The binder covers a surface formed by an exposed β-strand, the helix beside it and the adjoining loops of the bacterial UPF0735 ACT domain-containing protein SAMN02745751_01878. All structures and outcomes described here are predictions from a structural model, plausible but untested by experiment.

Target sequence: MIKKYLIVNKKILPDVYEKVIEARNMINENRVKGISEAVKKVGISRSTYYKYKDFVFAPSEDSVGRMAIFGIMLSHKRGVLSAVLNSISDHNANILTINQNIPVNGQANVTLSLDISGIDTSLEEMIDFLKSIDGVLSVKLISIE

Starting minibinder, 63 residues: GPSRTITESPSESRAAAERFLEEAKRRAARASGDERAFFEMAVDAIEVLLRRDAKFTLRLRLN

The predicted pose of the binder on its target:
Amino acid sequence: MIKKYLIVNKKILPDVYEKVIEARNMINENRVKGISEAVKKVGISRSTYYKYKDFVFAPSEDSVGRMAIFGIMLSHKRGVLSAVLNSISDHNANILTINQNIPVNGQANVTLSLDISGIDTSLEEMIDFLKSIDGVLSVKLISIE
Amino acid sequence: GPSRTITESPSESRAAAERFLEEAKRRAARASGDERAFFEMAVDAIEVLLRRDAKFTLRLRLN
């Protein structure tokens, strides 16, 4: 359990939180000259930005953990785990550990720990891509540290 | 080992990882059903990570 933060799907959160994150990204990536331009572009007030900026973060931000632990259920088809590992590496995540359990009824449970500090997309986009791989039955985020 | 084996990661050397890969291949070839799938998955994982020159730990949990 994360004592300081909750992990919540953004679909149930107010839109303002994502806009705060978007404004921060613009500033950090030098796509705007300062806060005033960023908040104008995303459609929030400067005071709203300051109210939330230290409290809401994307999983890939510097103030969030760098290691993710995933539980993945795979079908028994050859090549499924390879596709998963190749996809993770192609997103610039580093595979640290792979824990493989004996399959039951042709379904395998694999626990991966990843260094996600360098991923080139959002964590959610990577997860969605993994779920789309033929033979991947489920992808569960267990923890971020 | 009898009913449970925890851990054999590939070592920090490439040569040891390659020997582990060959053992996993031999076990897959002799096995069937879920046991074959288990070793085939281990082979797939080791091959990807060796091809990418990755540093990794693989843990196999038997029975």

In the starting design, binder residues 57 to 61 pair with the target backbone from L96 to I102. The binder's second helix lays M41, V48 and L49 against target L81, S82 and I95, respectively. On either side, binder E40 and D44 form salt bridges with target R78, and binder R52 forms one with target D90.

## Variant 1

R61N comes out ahead of the starting design in the prediction and becomes the running best. Both residues, near the end of the binder strand, make backbone hydrogen bonds with target Q100 and I102. Asparagine also rests against target N101 and hydrogen-bonds to it, which suggests that a short amide suits this polar neighbor better than a long, charged side chain.

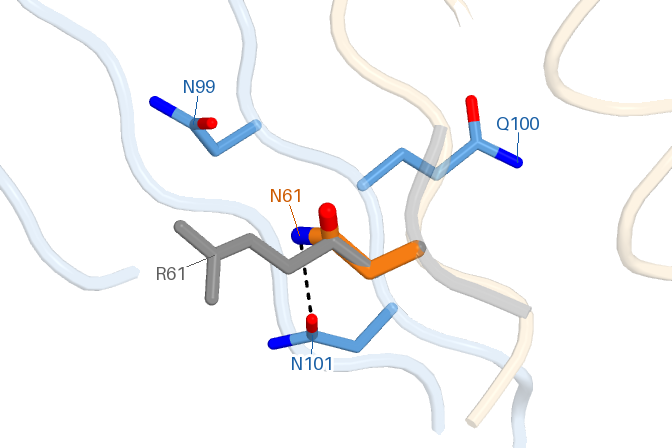
R61N near target N99, Q100 and N101, with the old side chain in gray, the new one in orange and target residues in blue. These views use one predicted model apiece and draw its polar contacts as dashes; a bond that most other predictions lack is treated as absent in the text.

## Variant 2

D44P+R52N+R59L underperforms badly in silico and is discarded. In the running best, binder D44 and R52 form salt bridges with target R78 and D90, while binder R59 lies against target N99. The variant cannot be placed reliably on the target. Lost charge pairs and a proline within the helix are plausible causes, but their effects cannot be separated.

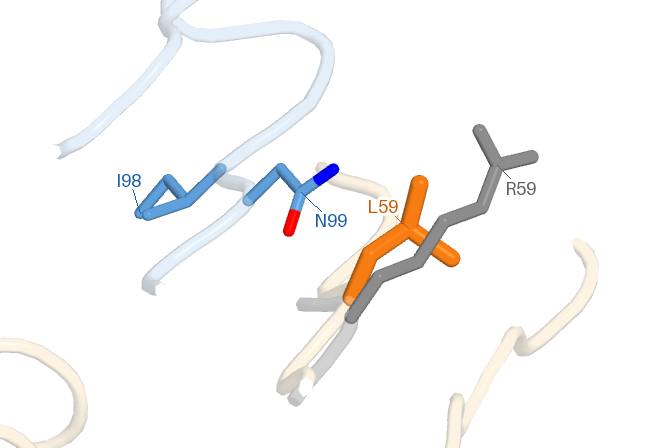
R59L beside target I98 and N99.

## Variant 3

Predicted affinity rises with P10G+F38L+T57I, and all three substitutions join R61N in the running best. Binder position 10 has no persistent target contact before or after. In the helix, F38 spreads across target Q100 to P103, whereas L38 touches only Q100. Binder I57 keeps threonine's backbone pairing with target L96 and I98 and its contact with T97, as befits another β-branched residue. Binder D34 now also reaches target I102, and binder L58 reaches Q100. The gain cannot be assigned to any one substitution.

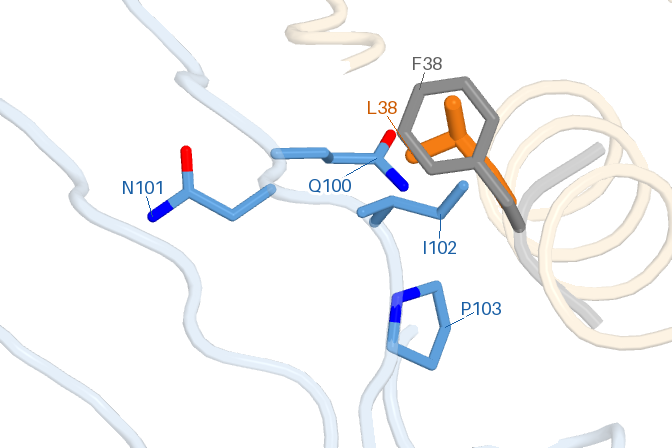
F38L with target Q100, N101, I102 and P103.

## Variant 4

M41L is predicted to weaken binding, so methionine stays. From the binder helix, M41 contacts target H76, L81 and A108. Leucine keeps H76 and L81 but misses A108, and new contacts by neighboring helix residues evidently do not compensate. The longer, unbranched methionine probably fits this recess better.

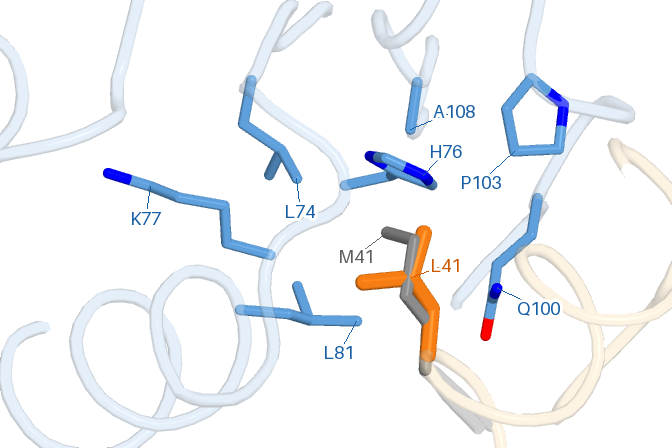
M41L among target residues including H76, L81 and A108.

## Variant 5

D44S+R52E+L58V comes out far behind in the prediction and is not kept. No dependable bound arrangement emerges, so any explanation rests on the old contacts. Serine removes a negative charge facing target R78, glutamate would put like charges together at target D90, and valine shortens a side chain lying on target I98 and Q100. Any of these could contribute.

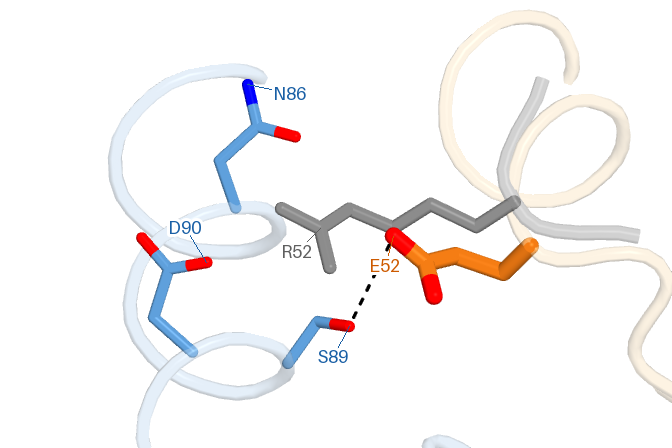
R52E with target N86, S89 and D90.

## Variant 6

With F20L+I57P+N61R, predicted affinity falls sharply, and the running best stands. Position 20, in the binder's first helix, has no stable target contact in either form. P57 loses the backbone bonds to target L96 and I98, and the binder strand slips by two residues: R59 now pairs with L96, and R61 with I98 and Q100. Proline lacks the amide hydrogen used in strand pairing and is the likeliest cause, although it is not tested alone.

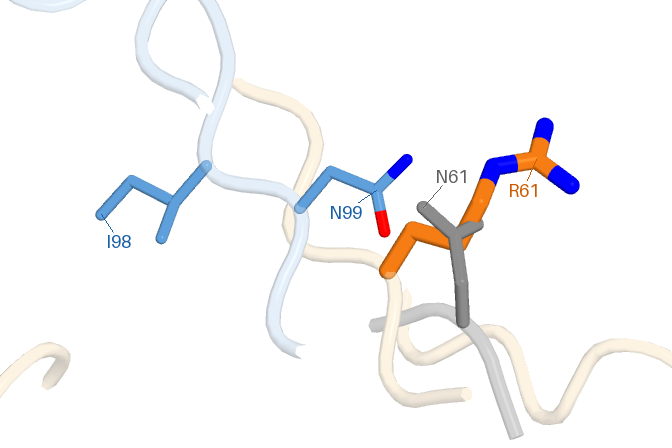
N61R near target I98 and N99, with the old binder superimposed on the new pose.

## Variant 7

L38E strongly underperforms in silico, and leucine is retained. Where leucine simply rests on target Q100, glutamate hydrogen-bonds to H76 and Q100 and touches P103. Meanwhile, binder D34 loses target I102 and P103, and binder M41 loses H76. The new hydrogen bonds probably fail to repay the disturbed packing and the cost of partly burying a charge.

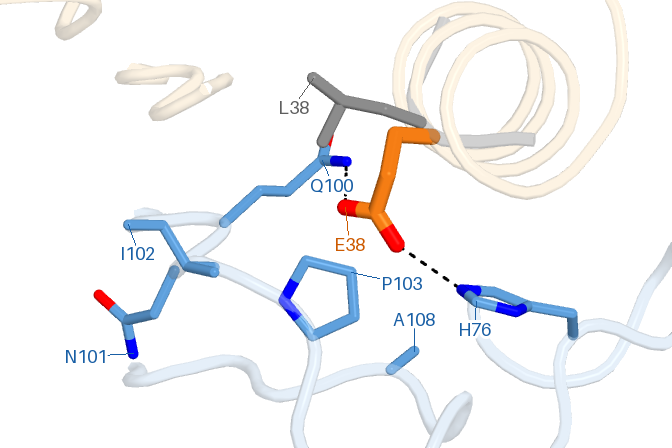
L38E among target residues including H76, Q100 and P103.

## Variant 8

S9N+L38F+R59K is predicted to weaken binding greatly and is dropped. Binder position 9 remains without a lasting target contact. F38 again spans target Q100 to P103, while binder D34 loses I102. K59 preserves arginine's backbone pairing and its contact with target N99, and adds T97. These contacts do not readily explain so large a loss, though its direction agrees with variant 3, where the design with L38 also fares better.

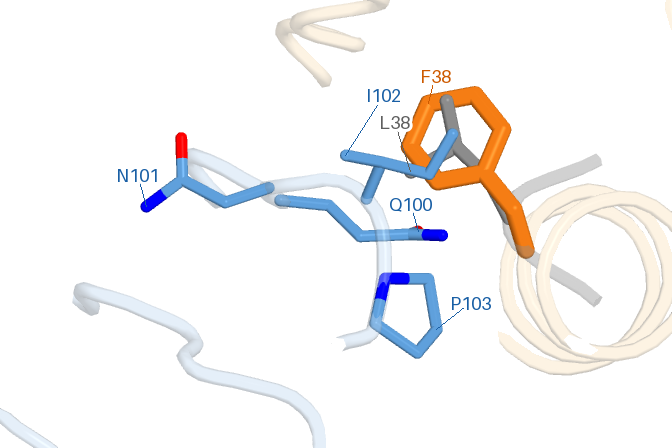
L38F alongside target Q100 to P103.

## Variant 9

E35R leaves predicted affinity essentially unchanged and is not adopted. Both side chains only graze target I102 from the binder helix, which may be why reversing the charge matters so little.

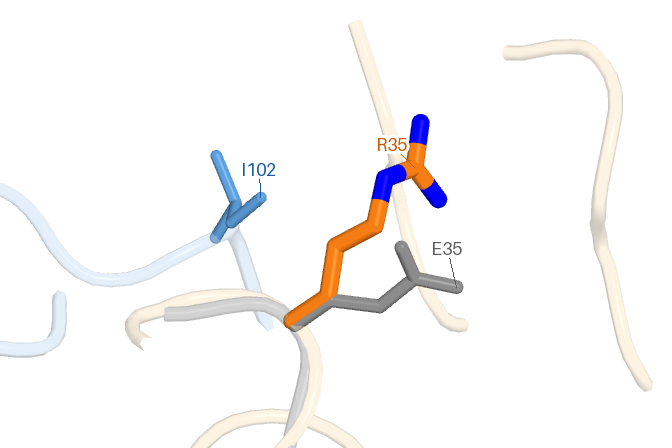
E35R near target I102.

## Variant 10

The prediction puts E35A+V43D+F56L far behind the running best, which is kept. The original residues only brush the target: E35 at I102, V43 at R78, and the loop residue F56 at I95 and L96. Even so, the variant has no reliable docked position. The old contacts do not account for this; aspartate in the helix or a smaller residue at position 56 might instead destabilize the binder's own fold.

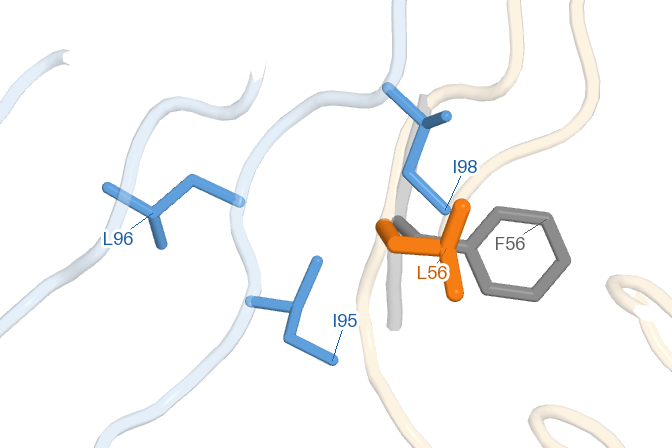
F56L with target I95, L96 and I98.

## Variant 11

Predicted affinity falls steeply for L38H+D44H+I57Y, and none of the three is carried forward. Binder H38 adds hydrogen bonds to target Q100 and extends along N101 to P103, and Y57 keeps the strand contacts of isoleucine. H44 touches target R78 and gains a backbone hydrogen bond with S82, but the aspartate's salt bridge is gone. That loss and a polar residue at position 38 are both credible contributors.

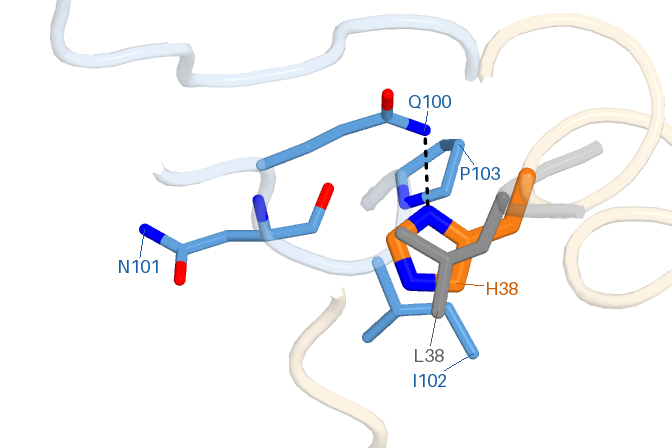
L38H beside target Q100, N101, I102 and P103.

## Variant 12

A31S performs about as well as the running best in silico, and alanine stays. Neither residue engages the target consistently from this binder loop, so the added hydroxyl presumably has little to act on.

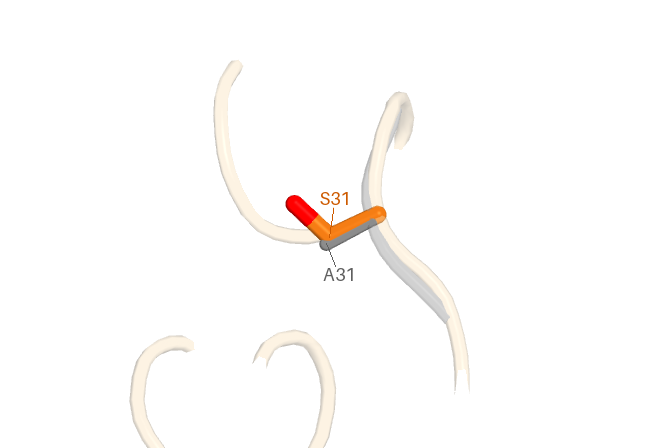
A31S, with no target residue near enough to be drawn.

## Variant 13

K55S comes out level in the prediction and is not taken up. Lysine and serine in this binder loop both make only glancing contact with target I95, suggesting that the long, charged side chain adds little.

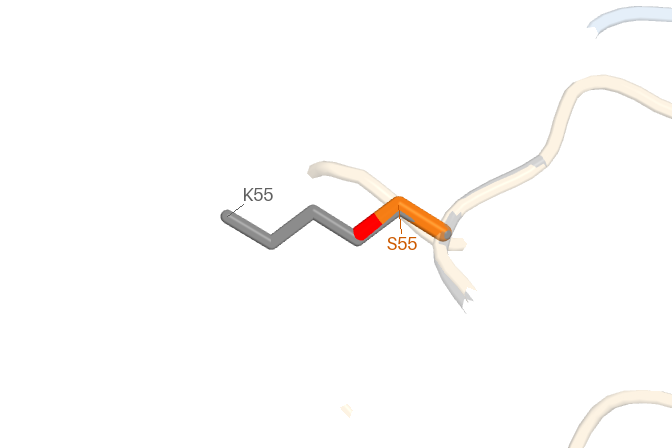
K55S, with no target residue within drawing distance.

## Variant 14

D34N+A45L+I57M underperforms by a wide margin in silico and is set aside. In the running best, binder D34 lies on target I102 and P103, A45 sits against target L81, and I57 pairs with the target strand. The variant yields no trustworthy complex. Leucine may be too bulky for the space that alanine fills, but the other two substitutions could share responsibility.

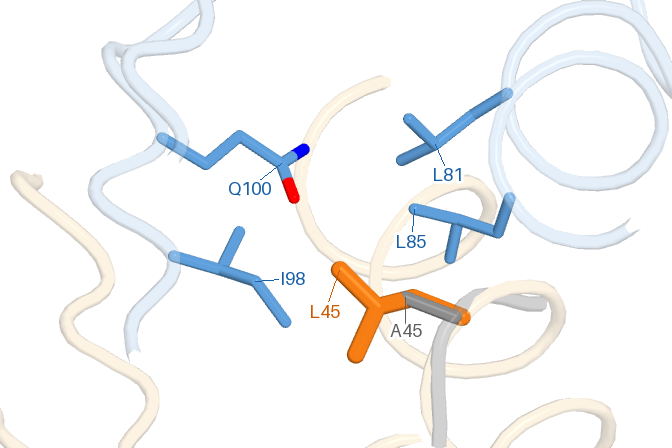
A45L with target L81, L85, I98 and Q100.

## Variant 15

E40L is predicted to have no appreciable effect on binding, and the running best keeps glutamate. Leucine gives up the salt bridge to target R78 but still lies against that residue. The charge at this helix position thus appears dispensable, perhaps because binder D44 also pairs with R78.

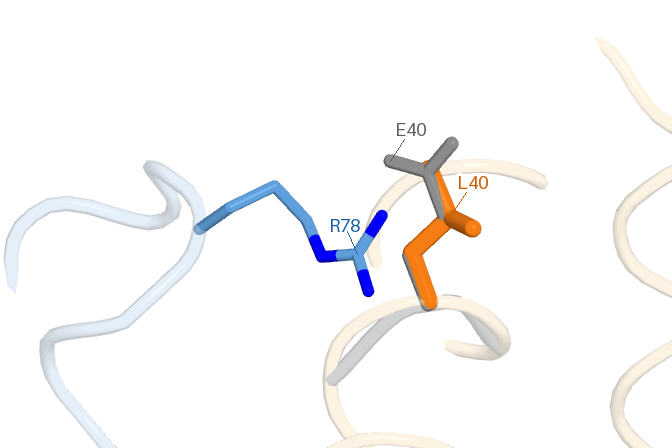
E40L next to target R78.

## Variant 16

Predicted affinity holds steady with A37F, which is not retained. Alanine in the binder helix touches target H76, and phenylalanine extends to K77 and P103 as well. Binder M41 loses its own contact with H76, however, so the gain and loss may cancel.

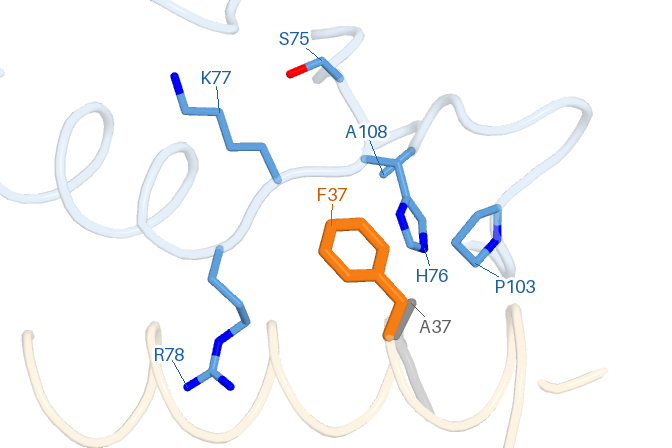
A37F among target residues including H76, K77 and P103.

## Final design and target preferences

The best design overall is variant 3, which carries P10G+F38L+T57I+R61N. It far outperforms the starting design in silico, and its interface is predicted with confidence.

Final sequence: GPSRTITESGSESRAAAERFLEEAKRRAARASGDERALFEMAVDAIEVLLRRDAKFILRLNLN

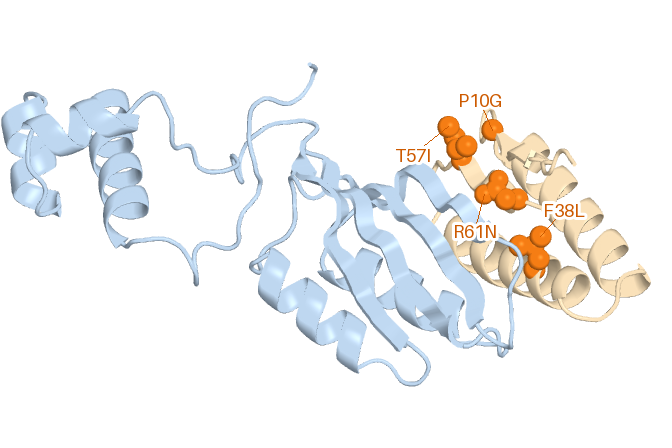
The whole final complex, with the target in pale blue, the binder in pale orange and side chains that differ from the start as orange spheres.

The predictions favor a binder strand at positions 57 to 61 that pairs in register with target L96 to I102. Isoleucine is compatible with position 57, and asparagine at 61 supplies an amide partner for target N101. On the binder helix, they favor leucine at 38 against target Q100 and methionine at 41 reaching A108. Evidence from combined substitutions, which is less certain, supports a small residue at 45 facing target L81, an acid at 44 facing R78, and arginine at 52 facing N86 and D90. Binder V48, L49 and L60 also line the interface but are never varied.

Binder positions 31, 35, 37, 40 and 55 each tolerate the substitution tested alone there. The predictions disfavor glutamate at 38 and leucine at 41 and, more tentatively, aromatic residues at 38, proline in the interface strand or helix, and loss of the charge pairs at 44 and 52. Additional contacts do not by themselves raise predicted affinity, particularly when they displace existing packing.